# An antibody Fv against a Sphingomonadaceae Arm DNA-binding domain

The binder covered a surface formed mainly by two helices and their neighbouring loops, where exposed hydrophobic side chains lay among charged and polar ones. This surface belonged to an Arm DNA-binding domain-containing protein from Sphingomonadaceae, of which the sequence shown may be a single domain.

Target: MPSDRPGLAGKTTILTYIQINAAKPREKAWTLSDSQSLYLVIQPNGSKLWRFNYRFLDKQKKLHLGGWPTISLAEARARRDEAKKKIANGIDPALDKKRARIAANGLPAMIGPVS

Starting design: VH: EVQLVQSGAEVKKPGASVKVSCKASGYTFKYYEMYWVRQAPGQGLEWIGEIYPYYGKTNFNEKFKSRATLTVDTSTSTAYLELSSLRSEDTAVYYCARIDEGIYWGQGTLVTVSS VL: DIQMTQSPSSLSASVGDRVTITCKASQNINNALAWFQQKPGKAPKGLIYSASTLQSGVPSRFSGSGSGTDFTLTISSLQPEDFATYYCQQLLETPYTFGQGTKVEIK

A model of the two together, with the target as the first chain:
Amino acid sequence: MPSDRPGLAGKTTILTYIQINAAKPREKAWTLSDSQSLYLVIQPNGSKLWRFNYRFLDKQKKLHLGGWPTISLAEARARRDEAKKKIANGIDPALDKKRARIAANGLPAMIGPVS
Amino acid sequence: EVQLVQSGAEVKKPGASVKVSCKASGYTFKYYEMYWVRQAPGQGLEWIGEIYPYYGKTNFNEKFKSRATLTVDTSTSTAYLELSSLRSEDTAVYYCARIDEGIYWGQGTLVTVSS
Amino acid sequence: DIQMTQSPSSLSASVGDRVTITCKASQNINNALAWFQQKPGKAPKGLIYSASTLQSGVPSRFSGSGSGTDFTLTISSLQPEDFATYYCQQLLETPYTFGQGTKVEIK
């Protein structure tokens, strides 16, 4: 599926609050794109979910950044920026999120070659 | 709270350029689009374009695309509109605006183009 | 481009009147519409965004309704400070076009 980043039918890639609030669900999930590979998935049930497409070690990956409106456009953009910084430093943001969740649950780190 | 404060009035000759500034305060500048709008004397409002400060990404009304330049300085939270090859019909009040989950307008900058 | 057509272009009204201004989009814009008030020599002032959401600090006599292509701004009881020109703007897709304006004058 070709990626049309300037928006649908040649429209802008700068997403706005007004456009998000105006987006209605469809029979199938669809997306509104922002700059820098951030996009919003509008699901048939009406939920709106932030995702970020990225490459890490030559693989295409997606990061879930939370749901609208709990996570605002500005916050989604900030979370995308944080993820881009981790990638630039050689850290997969999906793995780092998983490690942080494990550490918060109080599980000890593995000792030995795998830790 | 949110304030947009613009530079003062300008008088220019045909063929010159003008650069209008818009200093923002009261919010996180880099994460919110800035619009530029103009109003010729006795006329309605005309959308010029927009800029997303974090990446400098722009969209323009096709009417202005060849002559308008939008830039930002995120360190001073200031947006700029530059319009080149001025004509008498460019005489207007130029506004910056932020329109999202609230509506904020600058006070306007009168640009007069006369021979 | 999406064209926005306001009706009427002007109207005369008395203090206390109910005033209704309409805005029609040339294609479906869902609720991506804002309303502005402008007095002579002043910057526009936001009234309503997303078709019906009242801007903070705007009097409750202002209301907006509509979705799709047909939108209405209503002033339930016109006050002396409401004599101004009113504009709508679509904000669904660029260029974010304005209506031509509706001038509300004292009768």

All structures and effects on binding came from a computer model, and none was measured. Binder residues are marked VH or VL and numbered sequentially along each chain, without an antibody numbering scheme. Residues with no chain label are the target's.

At the start, VH tyrosines lay along the helix bearing A74, R77 and D81, and CDR-H2 also covered the loop residues T13 and I14. VL met the other helix, from Y17 to A22, with CDR-H3 alongside at Y17. Each candidate made one change to the current lead, initially the starting design, and was compared with it.

1. VH Y32H, in CDR-H1, was predicted to leave binding about the same. The tyrosine had rested against A74, whereas the smaller histidine only grazed A74 and R77. Nearby, VH Y55 gained a hydrogen bond to D81 and lost contact with S35. The tyrosine's contact seemed dispensable, but the starting design remained the current lead.

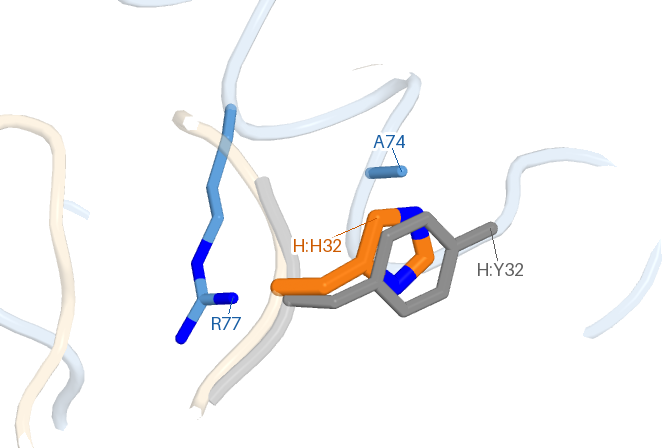
VH Y32H beside A74 and R77, with the old side chain gray, the new one orange and target residues blue, as in all the close-ups. Here and below, any dashes link polar atoms that lie close in one sampled model; some don't hold up in repeat predictions, and the text doesn't count them.

2. VL N31K, in CDR-L1, was predicted to weaken binding greatly. The asparagine had sat against A22, and with lysine the model could not place the binder reliably. A long, charged side chain may have fitted poorly here, though no dependable contacts were available to confirm that. The change was dropped.

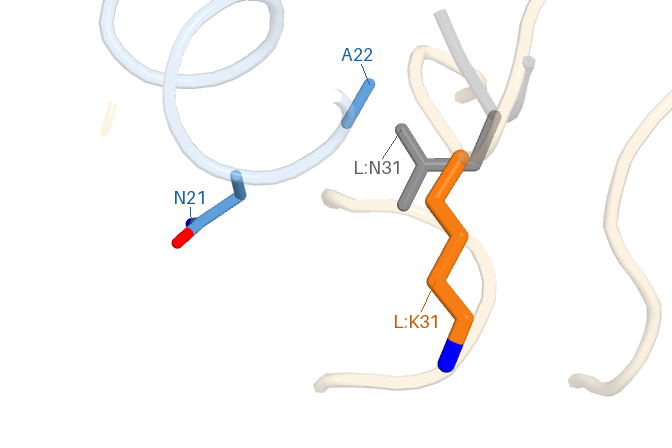
VL N31K with target N21 and A22.

3. VH E33S, in CDR-H1, was predicted to boost binding greatly. The glutamate had contacted T16 and formed a salt bridge with R77, while serine just brushed I14. VH D100 traded its packing against Y17 for contact with T16 and a hydrogen bond to the Y17 backbone, and VL E93 reached G7. Burying a carboxylate costs water contacts, so the glutamate may have cost more than its salt bridge repaid, or it may have crowded out VH D100. This candidate became the current lead.

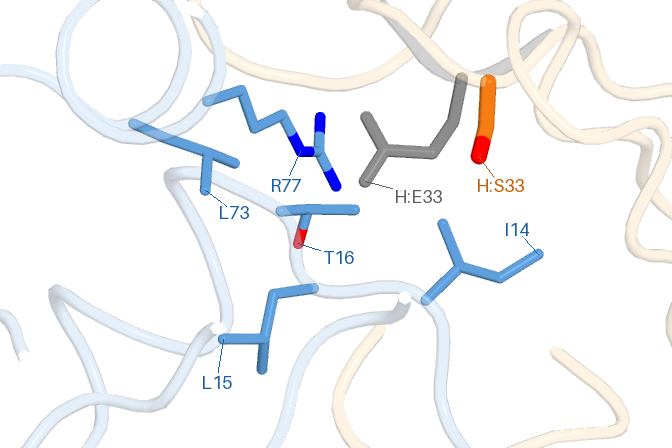
VH E33S among target I14, T16 and R77.

4. VL L92Y, in CDR-L3, was predicted to diminish binding sharply. Tyrosine kept the leucine's backbone hydrogen bond to Q19, added contacts with G7 and L8, and hydrogen-bonded to the L8 backbone, while VL E93 lost G7. The extra contacts did not explain the decline, although holding a possibly flexible N-terminal stretch in place could have been costly. Leucine stayed.

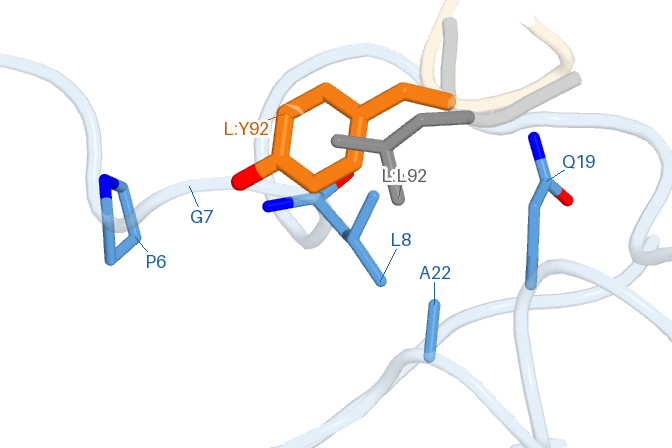
VL L92Y with target G7, L8 and Q19.

5. VL L91H, also in CDR-L3, was predicted to weaken binding greatly and was discarded. Both side chains lay against I18, so the difference was probably chemical. Leucine offers isoleucine a purely hydrocarbon surface, whereas histidine brings ring nitrogens that need polar partners.

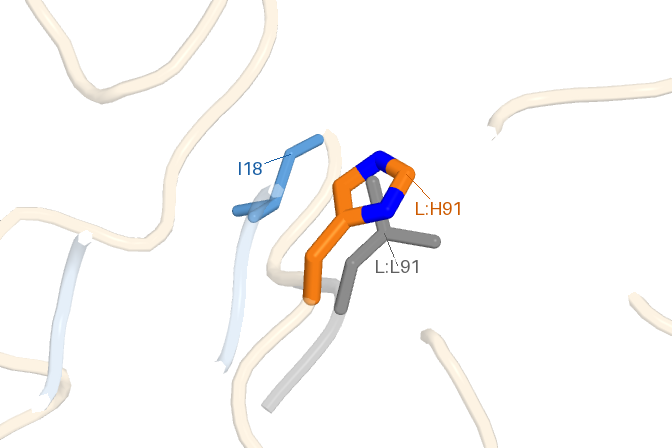
VL L91H next to target I18.

6. With VH E50R, in CDR-H2, binding was predicted to diminish. The glutamate had pressed against I14, which arginine scarcely reached. VH D100 regained its packing against Y17, but VL Y49 lost I18. Reversing the charge and lengthening the side chain may have disturbed the fit across both chains, and glutamate was retained.

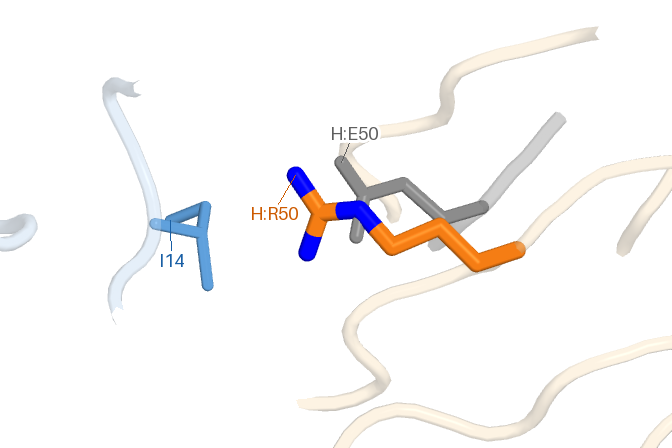
VH E50R next to target I14.

7. VL E93Q, in CDR-L3, was predicted to make little difference to binding. The glutamate's contact with G7 and salt bridge to K11 gave way to faint contacts with G7 and L8, while VH Y55 gained a hydrogen bond to R80. The salt bridge apparently contributed little, as is common where water competes for charges. The current lead stood.

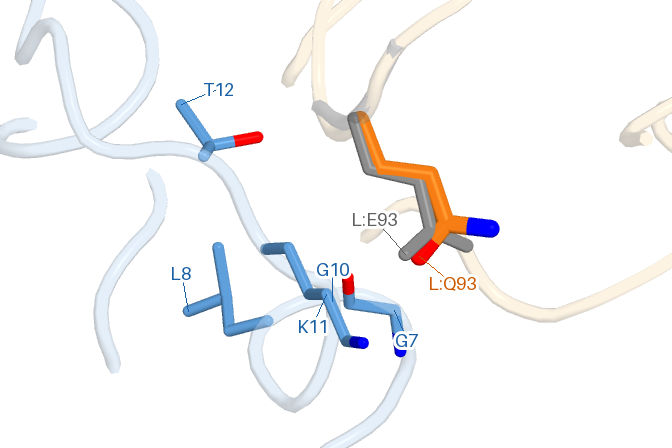
VL E93Q near target G7, L8 and K11.

8. VL S50N, in CDR-L2, was predicted to weaken binding. Serine had only skimmed Y17, I18 and N21, whereas asparagine hydrogen-bonded to Y17 and leaned on N21. However, VH D100 lost T16 and VL Y49 lost I18. The larger side chain may have made its contacts at the expense of the surrounding fit, and it was not kept.

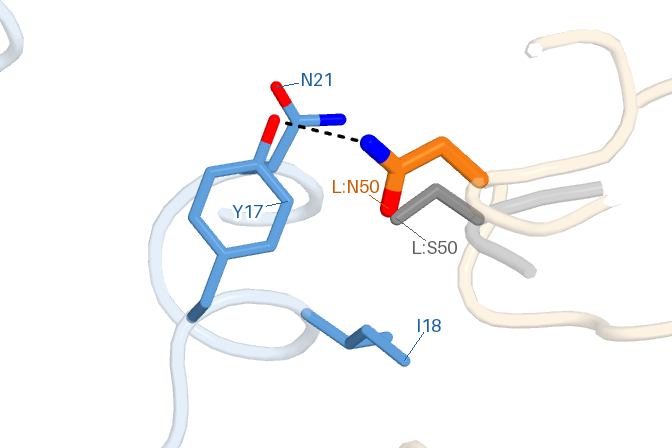
VL S50N with target Y17, I18 and N21.

9. VL N30D, in CDR-L1, was predicted to diminish binding greatly. The asparagine had contacted A22 and K24 and hydrogen-bonded to the A22 backbone. Aspartate kept only the A22 contact, probably because it cannot donate a hydrogen bond to a backbone carbonyl. VL N31 took up a bond to that backbone, VH D100 regained Y17 packing, and VL E93 lost G7. Asparagine stayed.

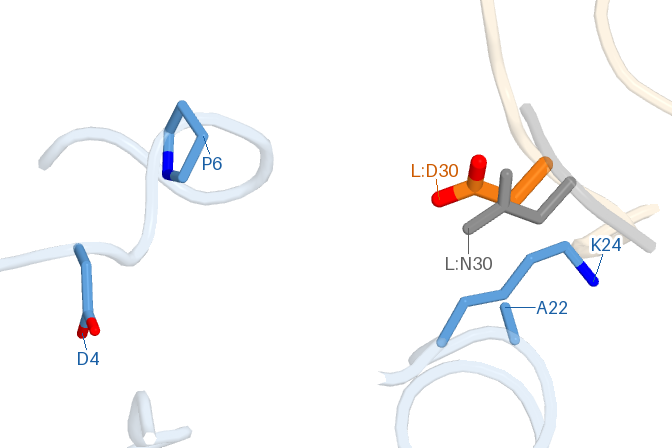
VL N30D near target A22 and K24.

10. VH D100E, in CDR-H3, was predicted to weaken binding and was set aside. Aspartate had nestled against T16 and hydrogen-bonded to the Y17 backbone, but glutamate made only glancing contact with Y17 and L73. VH Y54 also lost its hydrogen bond to D81. With the charge unchanged, the extra methylene probably spoiled the geometry.

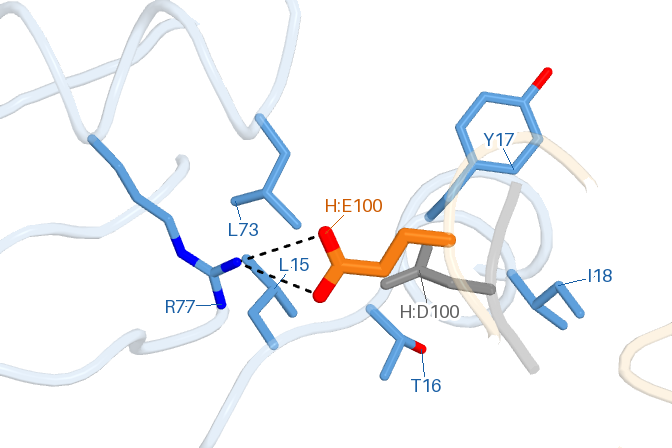
VH D100E among target T16, Y17 and L73.

11. For VL N28Y, in CDR-L1, binding was predicted to diminish steeply. Neither side chain made lasting contact with the target, and the only loss was between VL E93 and G7. The contacts left so large an effect unexplained. The current lead was unchanged.

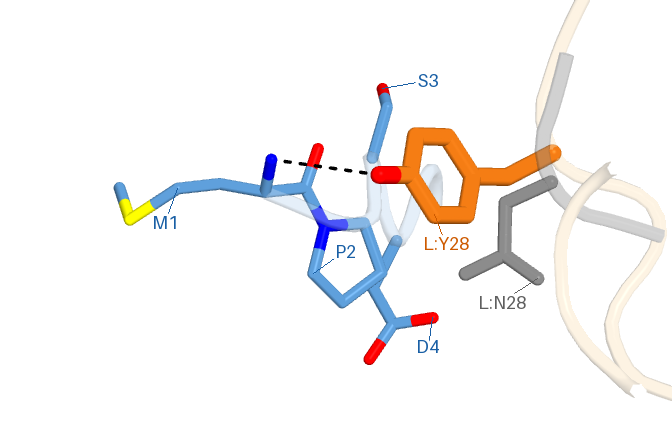
VL N28Y with target residues M1 to D4.

12. VL E93T, in CDR-L3, was predicted to leave binding essentially unchanged. Threonine gave up the G7 contact and the K11 salt bridge and found no persistent partner. Like glutamine before it, it suggested that this position added little. Glutamate remained in the current lead.

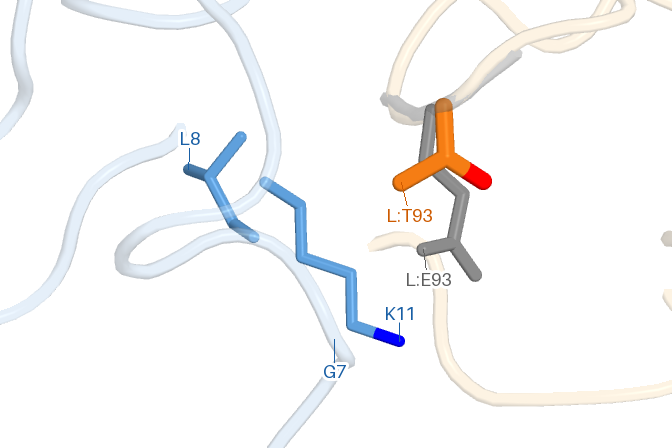
VL E93T near target G7, L8 and K11.

13. VL A32Y, in CDR-L1, was predicted to weaken binding severely. Alanine had lightly touched I18 and A22, and tyrosine yielded no trustworthy model of the complex. Light contact need not mean spare room, and the ring may simply have been too large. Alanine was kept.

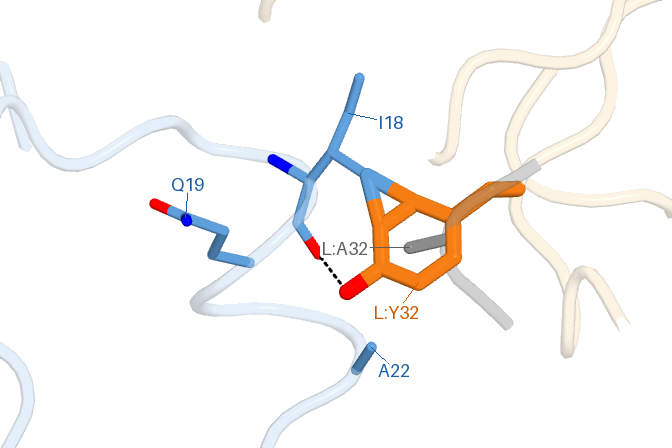
VL A32Y with target I18, Q19 and A22.

14. VH Y54R, in CDR-H2, was predicted to strengthen binding. Tyrosine had lain against D81 and hydrogen-bonded to it, and arginine formed a salt bridge instead. Its positive guanidinium group probably suited the carboxylate better than a neutral hydroxyl did. VL E93 lost G7 here too, further suggesting that this contact mattered little. The candidate, which retained VH E33S, became the current lead.

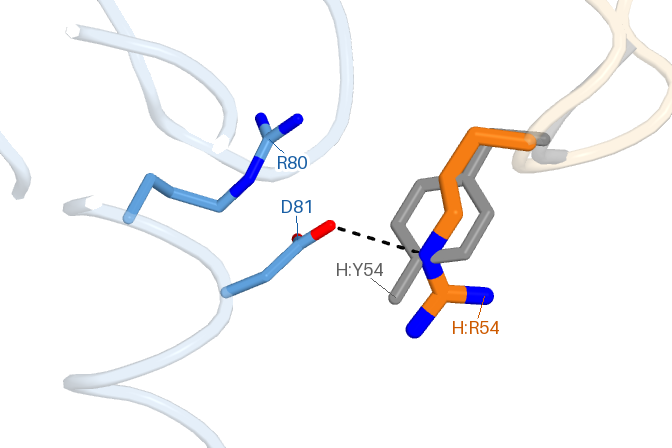
VH Y54R beside target R80 and D81.

15. VL S50N, now made alongside VH R54, was again predicted to diminish binding. In place of serine's light contacts, asparagine hydrogen-bonded to both Y17 and N21 and lay against N21. No contacts were lost elsewhere this time, so the losses in candidate 8 could not be the whole explanation. The contacts did not reveal the cause, and serine stayed.

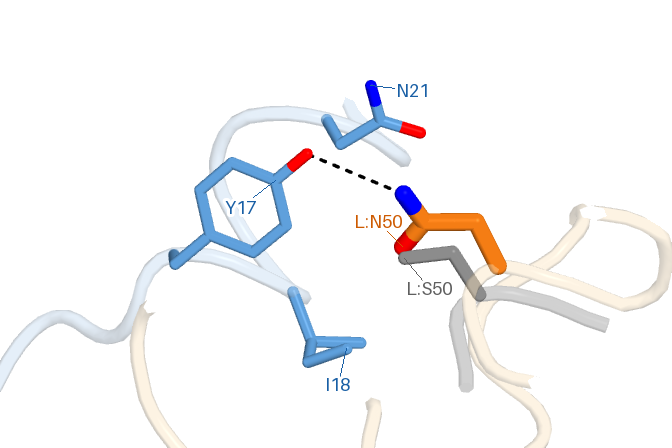
VL S50N with target Y17, I18 and N21.

16. VH Y31V, in CDR-H1, was predicted to have little effect on binding. Tyrosine had spanned A74, R77, A78 and D81 and hydrogen-bonded to D81. Valine kept only the A74 contact and the bond from its own backbone to R77. VH Y32 lost A74, VH Y52 lost its bond to R77 and VL Y49 lost I18, while VH D100 gained a bond to the I18 backbone. The large ring thus appeared unnecessary, but the current lead was not replaced.

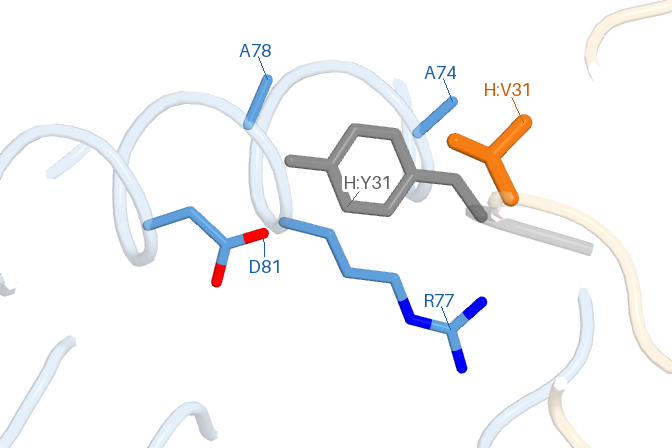
VH Y31V along target A74, R77, A78 and D81.

The best design overall was candidate 14, carrying VH E33S and VH Y54R. Its interface was modelled with confidence, and it was predicted to bind far more strongly than the starting design.

Final design: VH: EVQLVQSGAEVKKPGASVKVSCKASGYTFKYYSMYWVRQAPGQGLEWIGEIYPRYGKTNFNEKFKSRATLTVDTSTSTAYLELSSLRSEDTAVYYCARIDEGIYWGQGTLVTVSS VL: DIQMTQSPSSLSASVGDRVTITCKASQNINNALAWFQQKPGKAPKGLIYSASTLQSGVPSRFSGSGSGTDFTLTISSLQPEDFATYYCQQLLETPYTFGQGTKVEIK

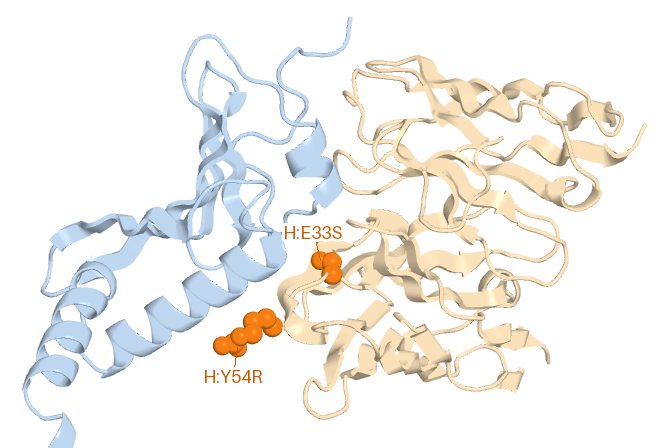
The whole final complex, with the target pale blue, the binder pale orange and the side chains that differ from the start as orange spheres.

On the VH side, the predictions favored a small, neutral serine at VH 33, a short aspartate at VH 100 against T16 and the Y17 backbone, and arginine at VH 54 opposite D81. Beside I14, glutamate at VH 50 was preferred to arginine. On the VL side, they favored hydrophobic leucine at VL 91 against I18, a hydrogen-bond donor at VL 30 for the A22 backbone, and compact residues at VL 31, 32 and 50. VH Y52, VH Y55, VL Y49 and VL Y96 also contacted the target but were never varied, while VH 31, VH 32 and VL 93 tolerated the replacements tried.

The predictions argued against extra bulk along the helix from Y17 to A22, against a negative charge at VL 30, and against tyrosine at VL 28 or 92. They also discouraged valuing a contact for its own sake, since new hydrogen bonds sometimes came with weaker predicted binding and the largest gain came with the loss of a salt bridge.